How does a small protein grip a surface made mostly of loops, where charged side chains, exposed backbone and scattered hydrophobic groups lie side by side? Covering the hydrophobic groups can pay, but each polar group taken out of water needs a new partner. This is the problem posed by our site on phosphoribosylglycinamide formyltransferase from Peptoniphilaceae.

Target sequence: MIDVAVFASGTGSNLVNLVQNEELKNYINIKLLVCDNPKAKVIERAKELGVETLVFNPKEYSKKIDFEKMLLEQVKDFKYLLLAGYMRVISTYFLENYEGKIINIHPSLLPLYKGINSIERAYNNKDEEIGVTIHFVNEEVDGGEILAQDKFTVDYNKSLEDITQQVHKLEHRLYPNTLIELLRKEN

Starting binder, 64 residues: MFKPPPVKSKKEARKYAKSLLKELKKMGLTKAQRDEIFAEVNIQWQQEYNDGYTEETLEVMKED

Structure prediction before any mutation:
């Protein structure tokens, strides 16, 4: 069983899903939520789940490296950092100084639709399929080694909101299953 | 590689994004094409700046 931290900026639906997955509990212990938004709903949810929280406000730091140095010290002993709705780019400095692995979930079929608003961009392009990618993080935004992808055929009689909920359901299945598969192989 | 010009504040970022939107519409680009350009601008800003001006970029994209 491996201690990990989760990074999130928003509502925390993936955090809740990961913490509540019974099979995943055989492989990881989610010890810490790192959150860059003091007003984010994920903070409250983490506390309800008994997950320790580290909350910081980027505006209180002159440069990204200043809060990343603090973060590095706080997370140095975790083997994995799981990004789950974390809205900030991890710098090359952080990547070079963190000895563990960083995993991200992105709601597109990478390398398509890197960056913000990917679900809406794919929907507005009328893509036949929309999906989710789990990948290792490197210095390229949304560009690291792909661990898993999954997708569904889009029904354009449904709204963007309905399609977004389908993406979230897919995320909730794919993220824990990918982590279980990854960690089973390492054993 | 396209690089947006330097900006020093949220106000400057929003002003640039709105000006870019006007130029892209004048060029006849579709909403989908404009969104791809704004996604790239945000990626470049996030690599260069602490804030990345994501909120400002999203506001302009939503107002479009």

Nothing here is measured in a lab: every structure is computed, and every outcome is a model's prediction about the interface.

The binder presents its second helix, its third helix and the loop between them. Helix 2 runs past the target's Arg121, Ile116, Val141 and Val89, the loop lies by target Pro58 and Lys64, and helix 3 rests on target Ile116 and Asn117. Each round mutates the incumbent, the best binder so far.

## Round 1

A39V with N50I: by prediction, probably a better binder. In the loop, Asn50 packs on target Lys64 and hydrogen-bonds to the backbone of target Pro58. Ile50 gives up that bond but packs against the target's Pro58, Tyr61, Lys63, Lys64 and Phe67, keeping its own backbone bond to target Arg88. Lysine has a long hydrocarbon stem, so this patch may be greasier than its charges suggest.

On helix 2, Val39 keeps alanine's contact with target Arg121 and adds target Gly115. The binder's Thr54 gains packing, while its Glu36 and Ile43 lose some. Both mutations are carried forward, and we cannot divide the credit.

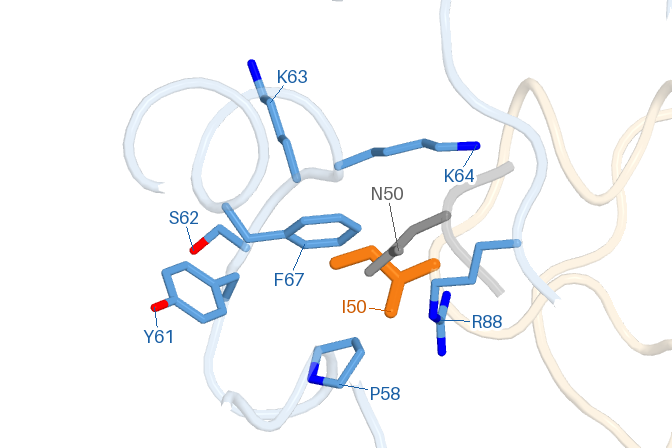
N50I among target Pro58, Tyr61, Lys64 and Phe67, with the old side chain in gray, the new in orange and target residues in blue. Throughout, dashed lines are the polar contacts of just the one model drawn; the text goes by what most predictions agree on, which may be fewer bonds.

## Round 2

What V39W, T54V, L58Y and M61F do together is sharply reduce predicted binding. The model finds no reliable arrangement of the complex, so we have no new contacts to read. All four original residues lie along the target's stretch from Gly115 to Arg121, and three become larger aromatics. Crowding is a reasonable guess. The incumbent stays.

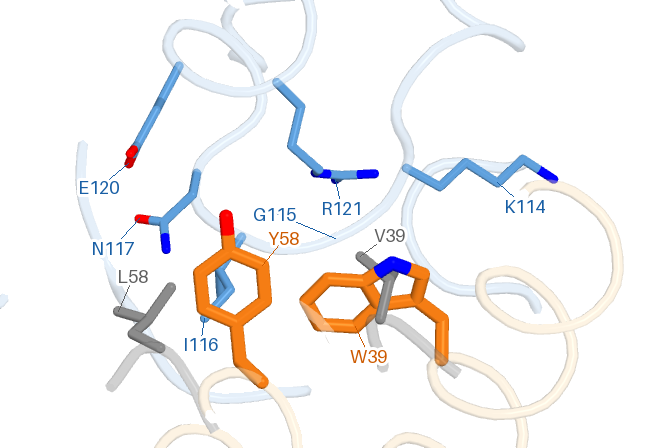
V39W and L58Y beside target Gly115, Ile116, Asn117 and Arg121.

## Round 3

Should I50K and L58V be adopted, the target is expected to be held far more weakly. Lys50 hydrogen-bonds to the backbone of target Tyr61 but leaves target Pro58 and Phe67, and it brings positive charge close to target Lys63 and Lys64. On helix 3, the shorter Val58 only grazes target Ile116 and Asn117, where leucine packs. Lost packing at either place could be responsible, and neither mutation is kept.

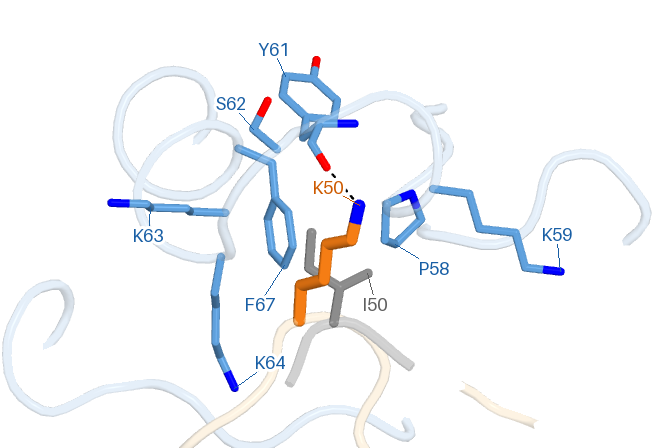
I50K with target Pro58, Tyr61, Lys63, Lys64 and Phe67.

## Round 4

Next to the incumbent, the variant with Q47K and K62R is predicted to bind better. On helix 3, Lys62 hardly reaches target Glu120, whereas Arg62 forms a salt bridge with it and a hydrogen bond to target Asn117. Arginine's broad guanidinium group is well suited to serving two partners.

On helix 2, Lys47 only brushes the target, as glutamine does, although it now approaches the acidic target Glu139. The contacts point toward Arg62 without isolating it. This pair joins the incumbent.

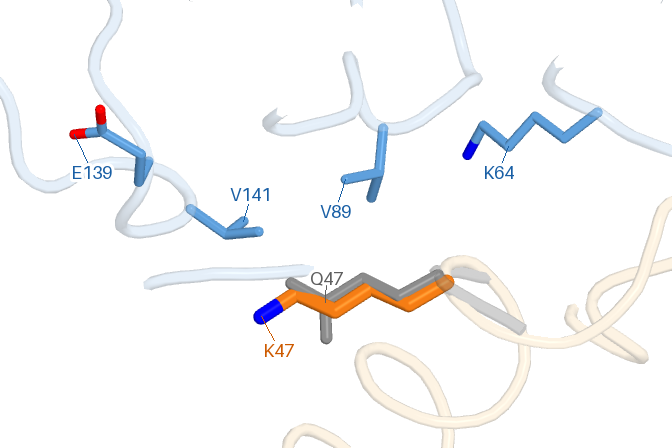
Q47K near target Lys64, Val89, Glu139 and Val141.

## Round 5

Introducing Q46M and I50W lowers the predicted affinity. Gln46, on helix 2, hydrogen-bonds to the backbone of target Val89. Methionine keeps the packing there but cannot replace the bond. Trp50 retains target Pro58 and adds target Lys59, but leaves target Lys63 and Lys64, perhaps because a broad, rigid ring cannot settle where isoleucine does. Both are discarded.

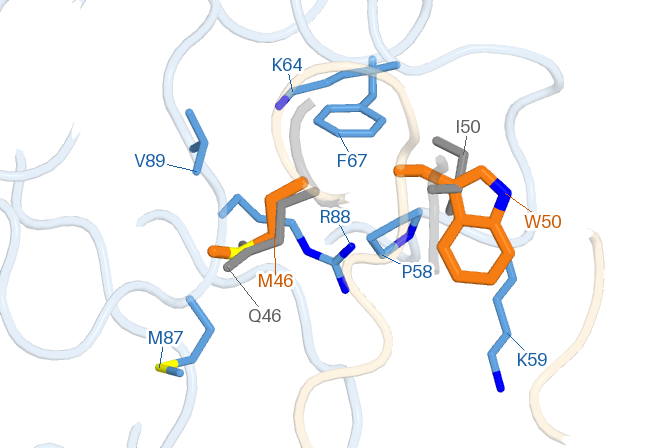
Q46M and I50W with target Pro58, Lys59, Lys64 and Val89.

## Round 6

Q46D and I50L render the binder less sticky toward the target in the model. Asp46 looks attractive: it retains the bond to the backbone of target Val89 and adds a salt bridge with target Lys64. Leu50, however, trades target Pro58 and Lys64 for target Phe67, and the binder's Thr57 comes off target Ile116.

Leucine and isoleucine differ only in branching, so shape may matter here, although the cost of taking aspartate out of water is another candidate. The incumbent is unchanged.

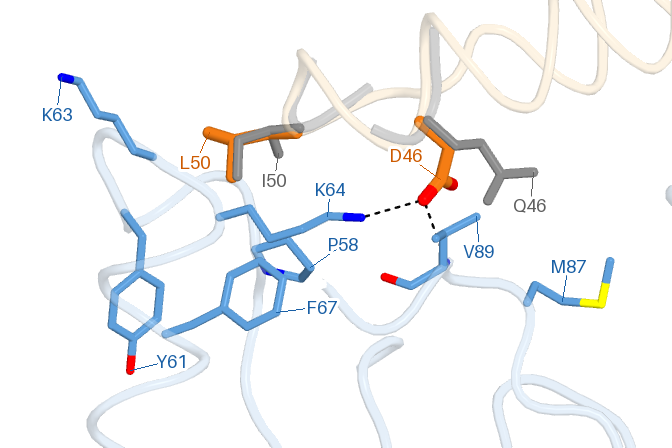
Q46D and I50L with target Pro58, Lys63, Lys64, Phe67 and Val89.

## Round 7

A32S, I50L, L58G and R62W: by prediction, probably a far worse binder. No dependable docking emerges. Ala32 has only a marginal contact with target Asn125, so suspicion falls elsewhere. Gly58 removes the side chain that covers target Ile116 and Asn117, and glycine tends to destabilize helices. Trp62 cannot form a salt bridge with target Glu120. The set is dropped.

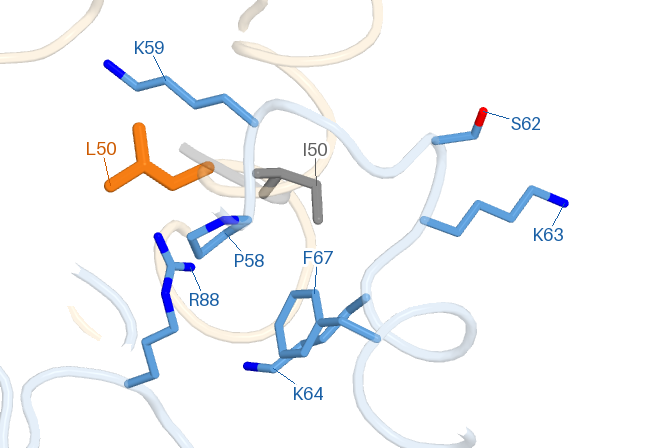
I50L near target Pro58, Lys63, Lys64 and Phe67, with the variant laid onto the earlier design's pose.

## Round 8

What K47R and T54I do is reduce predicted binding. Arg47 gains a hydrogen bond to the backbone of target Glu139, and Ile54, on helix 3, packs on target Met87 where threonine packs on target Ile116. Meanwhile the binder's Val39 loses target Gly115, and its Ile50 loses target Lys64. A local gain may thus come at the price of fit elsewhere. Neither mutation is retained.

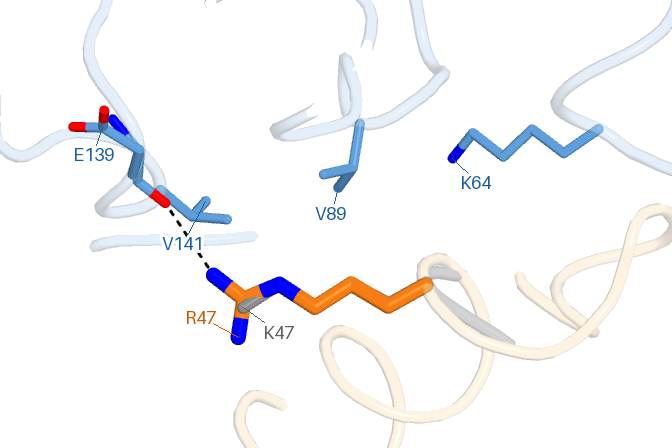
K47R near target Val89, Glu139 and Val141.

## Round 9

Should I50R and L58M be adopted, the model expects a much weaker hold on the target. Arg50 packs on target Pro58, Lys59 and Lys63 and hydrogen-bonds to the backbone of target Tyr61, but loses target Lys64. Met58 keeps leucine's partners, while the binder's Arg62 loses its bond to target Asn117. As in round 3, a positive charge among the target's lysines is a plausible liability. We keep the incumbent.

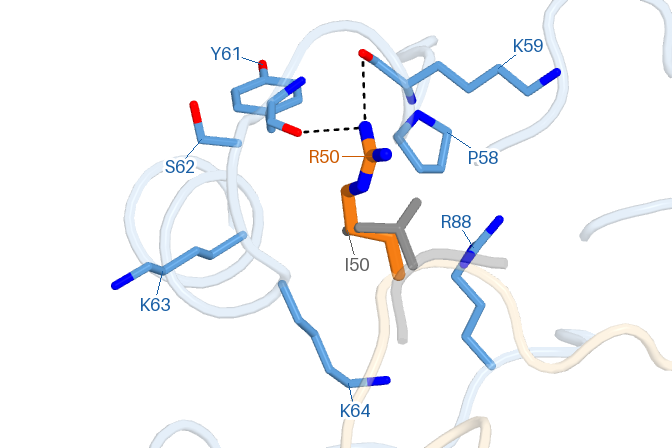
I50R with target Pro58, Lys59, Tyr61 and Lys63.

## Round 10

Compared with the incumbent, the Q46M and L58Y variant is predicted to bind far worse. Met46 again forfeits the hydrogen bond to target Val89. Tyr58 gains one to target Glu120 but leaves target Ile116. The binder's Val39, Thr57 and Arg62 also lose contacts, with target Arg121, Ile116 and Asn117 respectively. This suggests that the large ring disturbs how the helices sit. The pair is rejected.

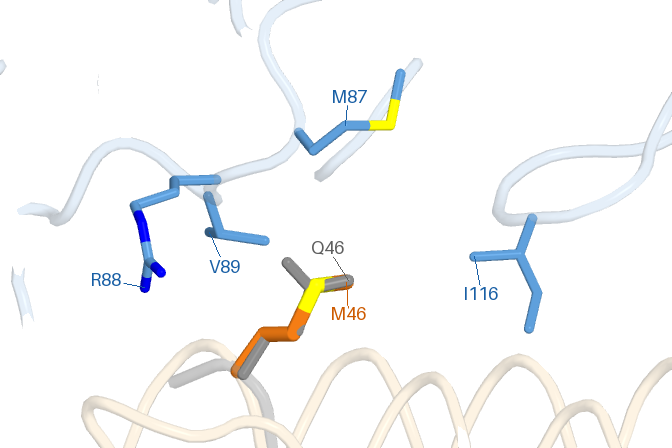
Q46M beside target Met87, Arg88 and Val89.

## Round 11

Introducing N42Y and R62K greatly lowers the predicted affinity. On helix 2, Tyr42 adds target Gly115 to asparagine's contact with target Ile116, but the nearby binder residue Val39 loses both target Gly115 and Arg121. Lys62 keeps the salt bridge with target Glu120 without bonding to target Asn117.

The binder's Gln46 and Met61 gain contacts, and its Ile50 loses target Lys64. The tyrosine may be displacing its neighbors, though the lysine could share the blame. Both are left behind.

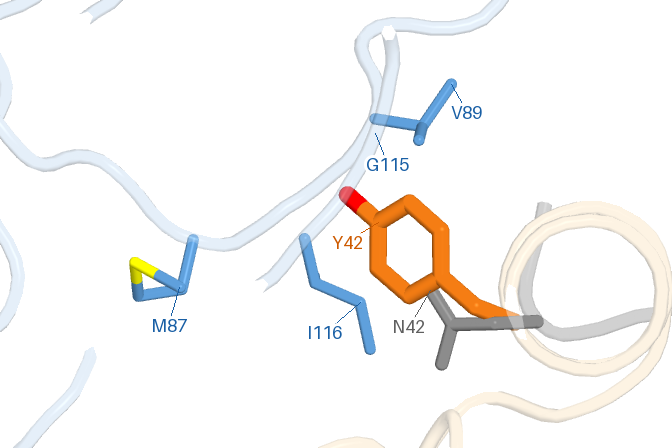
N42Y beside target Gly115 and Ile116.

## Round 12

E36D, N42F, W45F and I50S render the binder far less sticky in the model, which cannot place it with confidence. Asp36 shortens the side chain that forms a salt bridge with target Arg121, Phe42 puts another ring beside target Ile116, and Ser50 offers little to pack with. The binder's Trp45 makes no consistent target contact. We cannot separate these causes, and none of the mutations is kept.

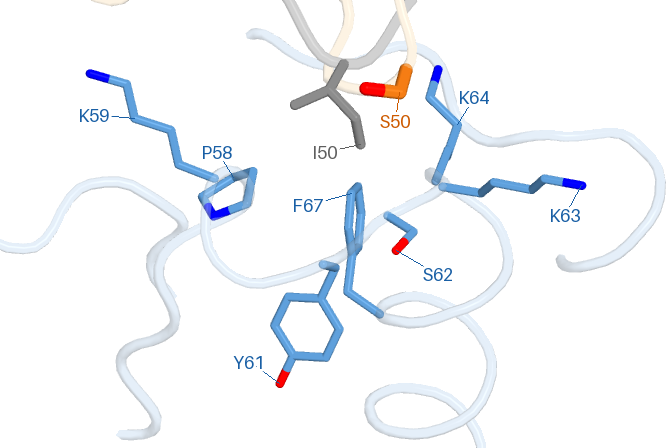
I50S near target Pro58, Lys63, Lys64 and Phe67.

## Round 13

D35E with I50R: by prediction, probably a much worse binder. On helix 2, Asp35 packs on target Arg121, while the longer Glu35 scarcely meets it. Arg50 again bonds to the backbone of target Tyr61, this time losing both target Lys63 and Lys64. Arginine here has now accompanied a large drop with two different partner mutations, which strengthens the case against it. The incumbent stands.

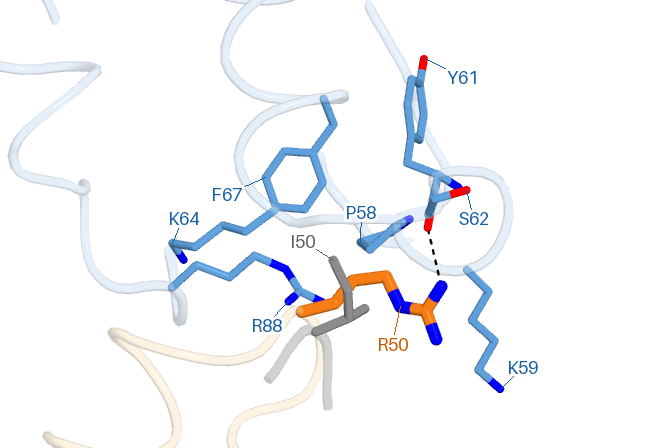
I50R with target Pro58, Lys59, Tyr61 and Lys64.

## Round 14

What A17L, Q46N, G52A and L58I do together is boost predicted binding. Asn46, one carbon shorter than glutamine, hydrogen-bonds to the backbones of both target Met87 and Val89 and adds packing on target Arg88. A short, neutral amide appears to match this exposed backbone well. The binder's Lys47 gains target Val89, and its Ile50 gains target Lys59.

Ile58 keeps target Asn117 but releases target Ile116, and the binder's Arg62 loses its bond to target Asn117, so neither lost contact seems essential. Leu17 in helix 1 and Ala52 in the loop make no lasting target contact, and any effect they have is presumably on the fold. All four are carried forward with shared credit.

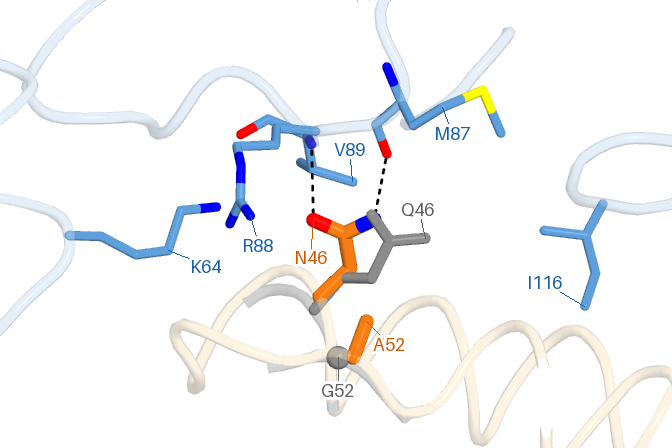
Q46N and G52A with target Lys64, Met87, Arg88 and Val89.

## Round 15

Should P6E and M27K be adopted, the target is expected to be held about equally tightly. Position 6 lies in the binder's opening loop and position 27 in helix 1. Neither engages the target steadily before or after mutation, which fits the neutral result. The incumbent remains.

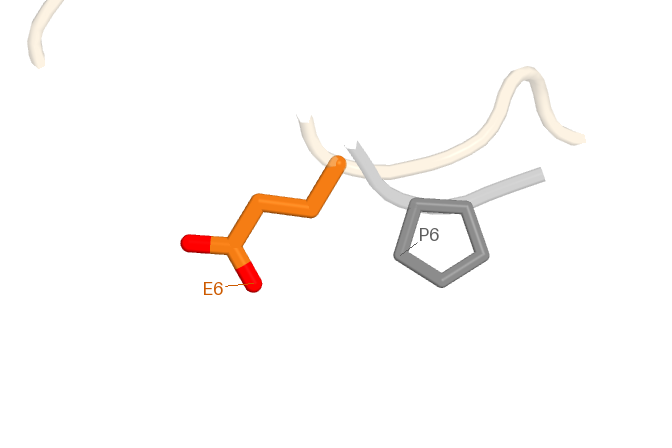
P6E, with no target residue close enough to be drawn.

## Round 16

Next to the incumbent, the D35L and I43A variant is predicted to bind far worse, and its position on the target is uncertain. Both sites are on helix 2. Leu35 removes a negative charge beside target Arg121, and Ala43 removes most of the side chain that packs on target Val141. Either loss could loosen the helix. The pair is dropped.

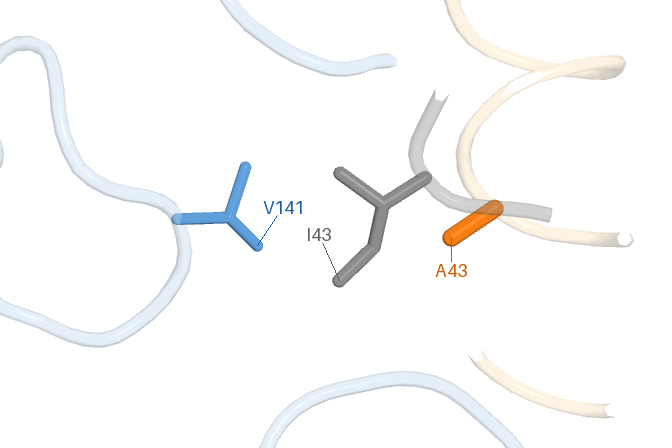
I43A beside target Val141, with the variant laid onto the earlier design's pose.

## Round 17

Introducing N46Q, I50E, I58L and R62K steeply lowers the predicted affinity. Gln46 retains only its packing on target Val89, Glu50 packs only on target Lys63, and Lys62 loses target Glu120. Leu58 regains target Ile116, but the binder's Lys47 and Met61 lose contacts.

Three of these mutations restore residues that round 1's design carries, so Glu50 is the main suspect. Even among lysines it forms no salt bridge, suggesting that this patch favors packing over charge. The variant is rejected.

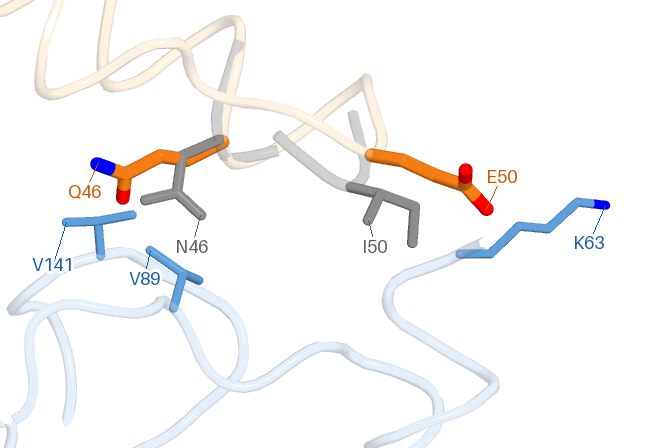
I50E and N46Q with target Lys63, Val89 and Val141, with the old binder laid onto the new pose.

## The resulting binder

The best design overall comes from round 14 and carries A17L, A39V, Q46N, Q47K, N50I, G52A, L58I and K62R. It is predicted to bind far better than the start, and its interface is modelled with confidence.

Final sequence: MFKPPPVKSKKEARKYLKSLLKELKKMGLTKAQRDEIFVEVNIQWNKEYIDAYTEETIEVMRED

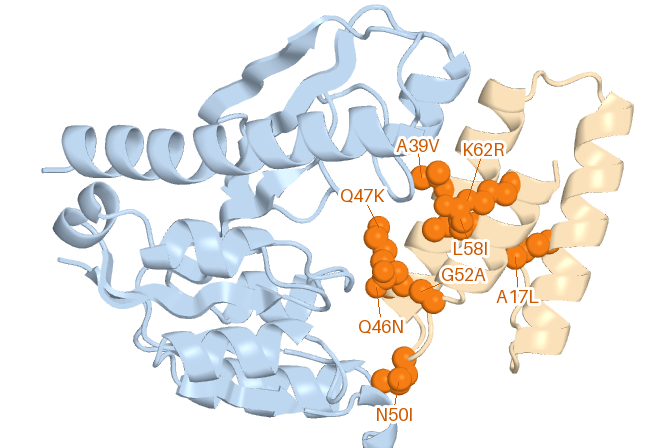
The whole final complex, with the target in pale blue, the binder in pale orange and side chains that differ from the start as orange spheres.

## What this target wants

Because mutations always come in groups, these preferences are inferences. The predictions most consistently favor isoleucine at binder position 50, against the target's Pro58, Phe67 and lysine stems. Every variant that replaces it fares worse, whether the substitute is charged, small, aromatic or even leucine.

Along helix 2, they favor a neutral amide at 46, with asparagine bonding to the backbone of target Met87 and Val89. The binder's Ile43 and Lys47 pack on target Val141 and Val89, its compact Val39 and Asn42 fit by target Gly115 and Ile116, and its acidic Asp35 and Glu36 sit by target Arg121.

Along helix 3, they favor threonines at 54 and 57 on target Ile116, isoleucine or leucine at 58 on target Asn117, methionine at 61 by target Arg121, and arginine at 62 paired with target Glu120.

The predictions argue against charge at 50, methionine at 46, large rings at 39, 42 or 58, and smaller side chains at 43 or 58. They also caution against trading established packing for a new hydrogen bond or salt bridge.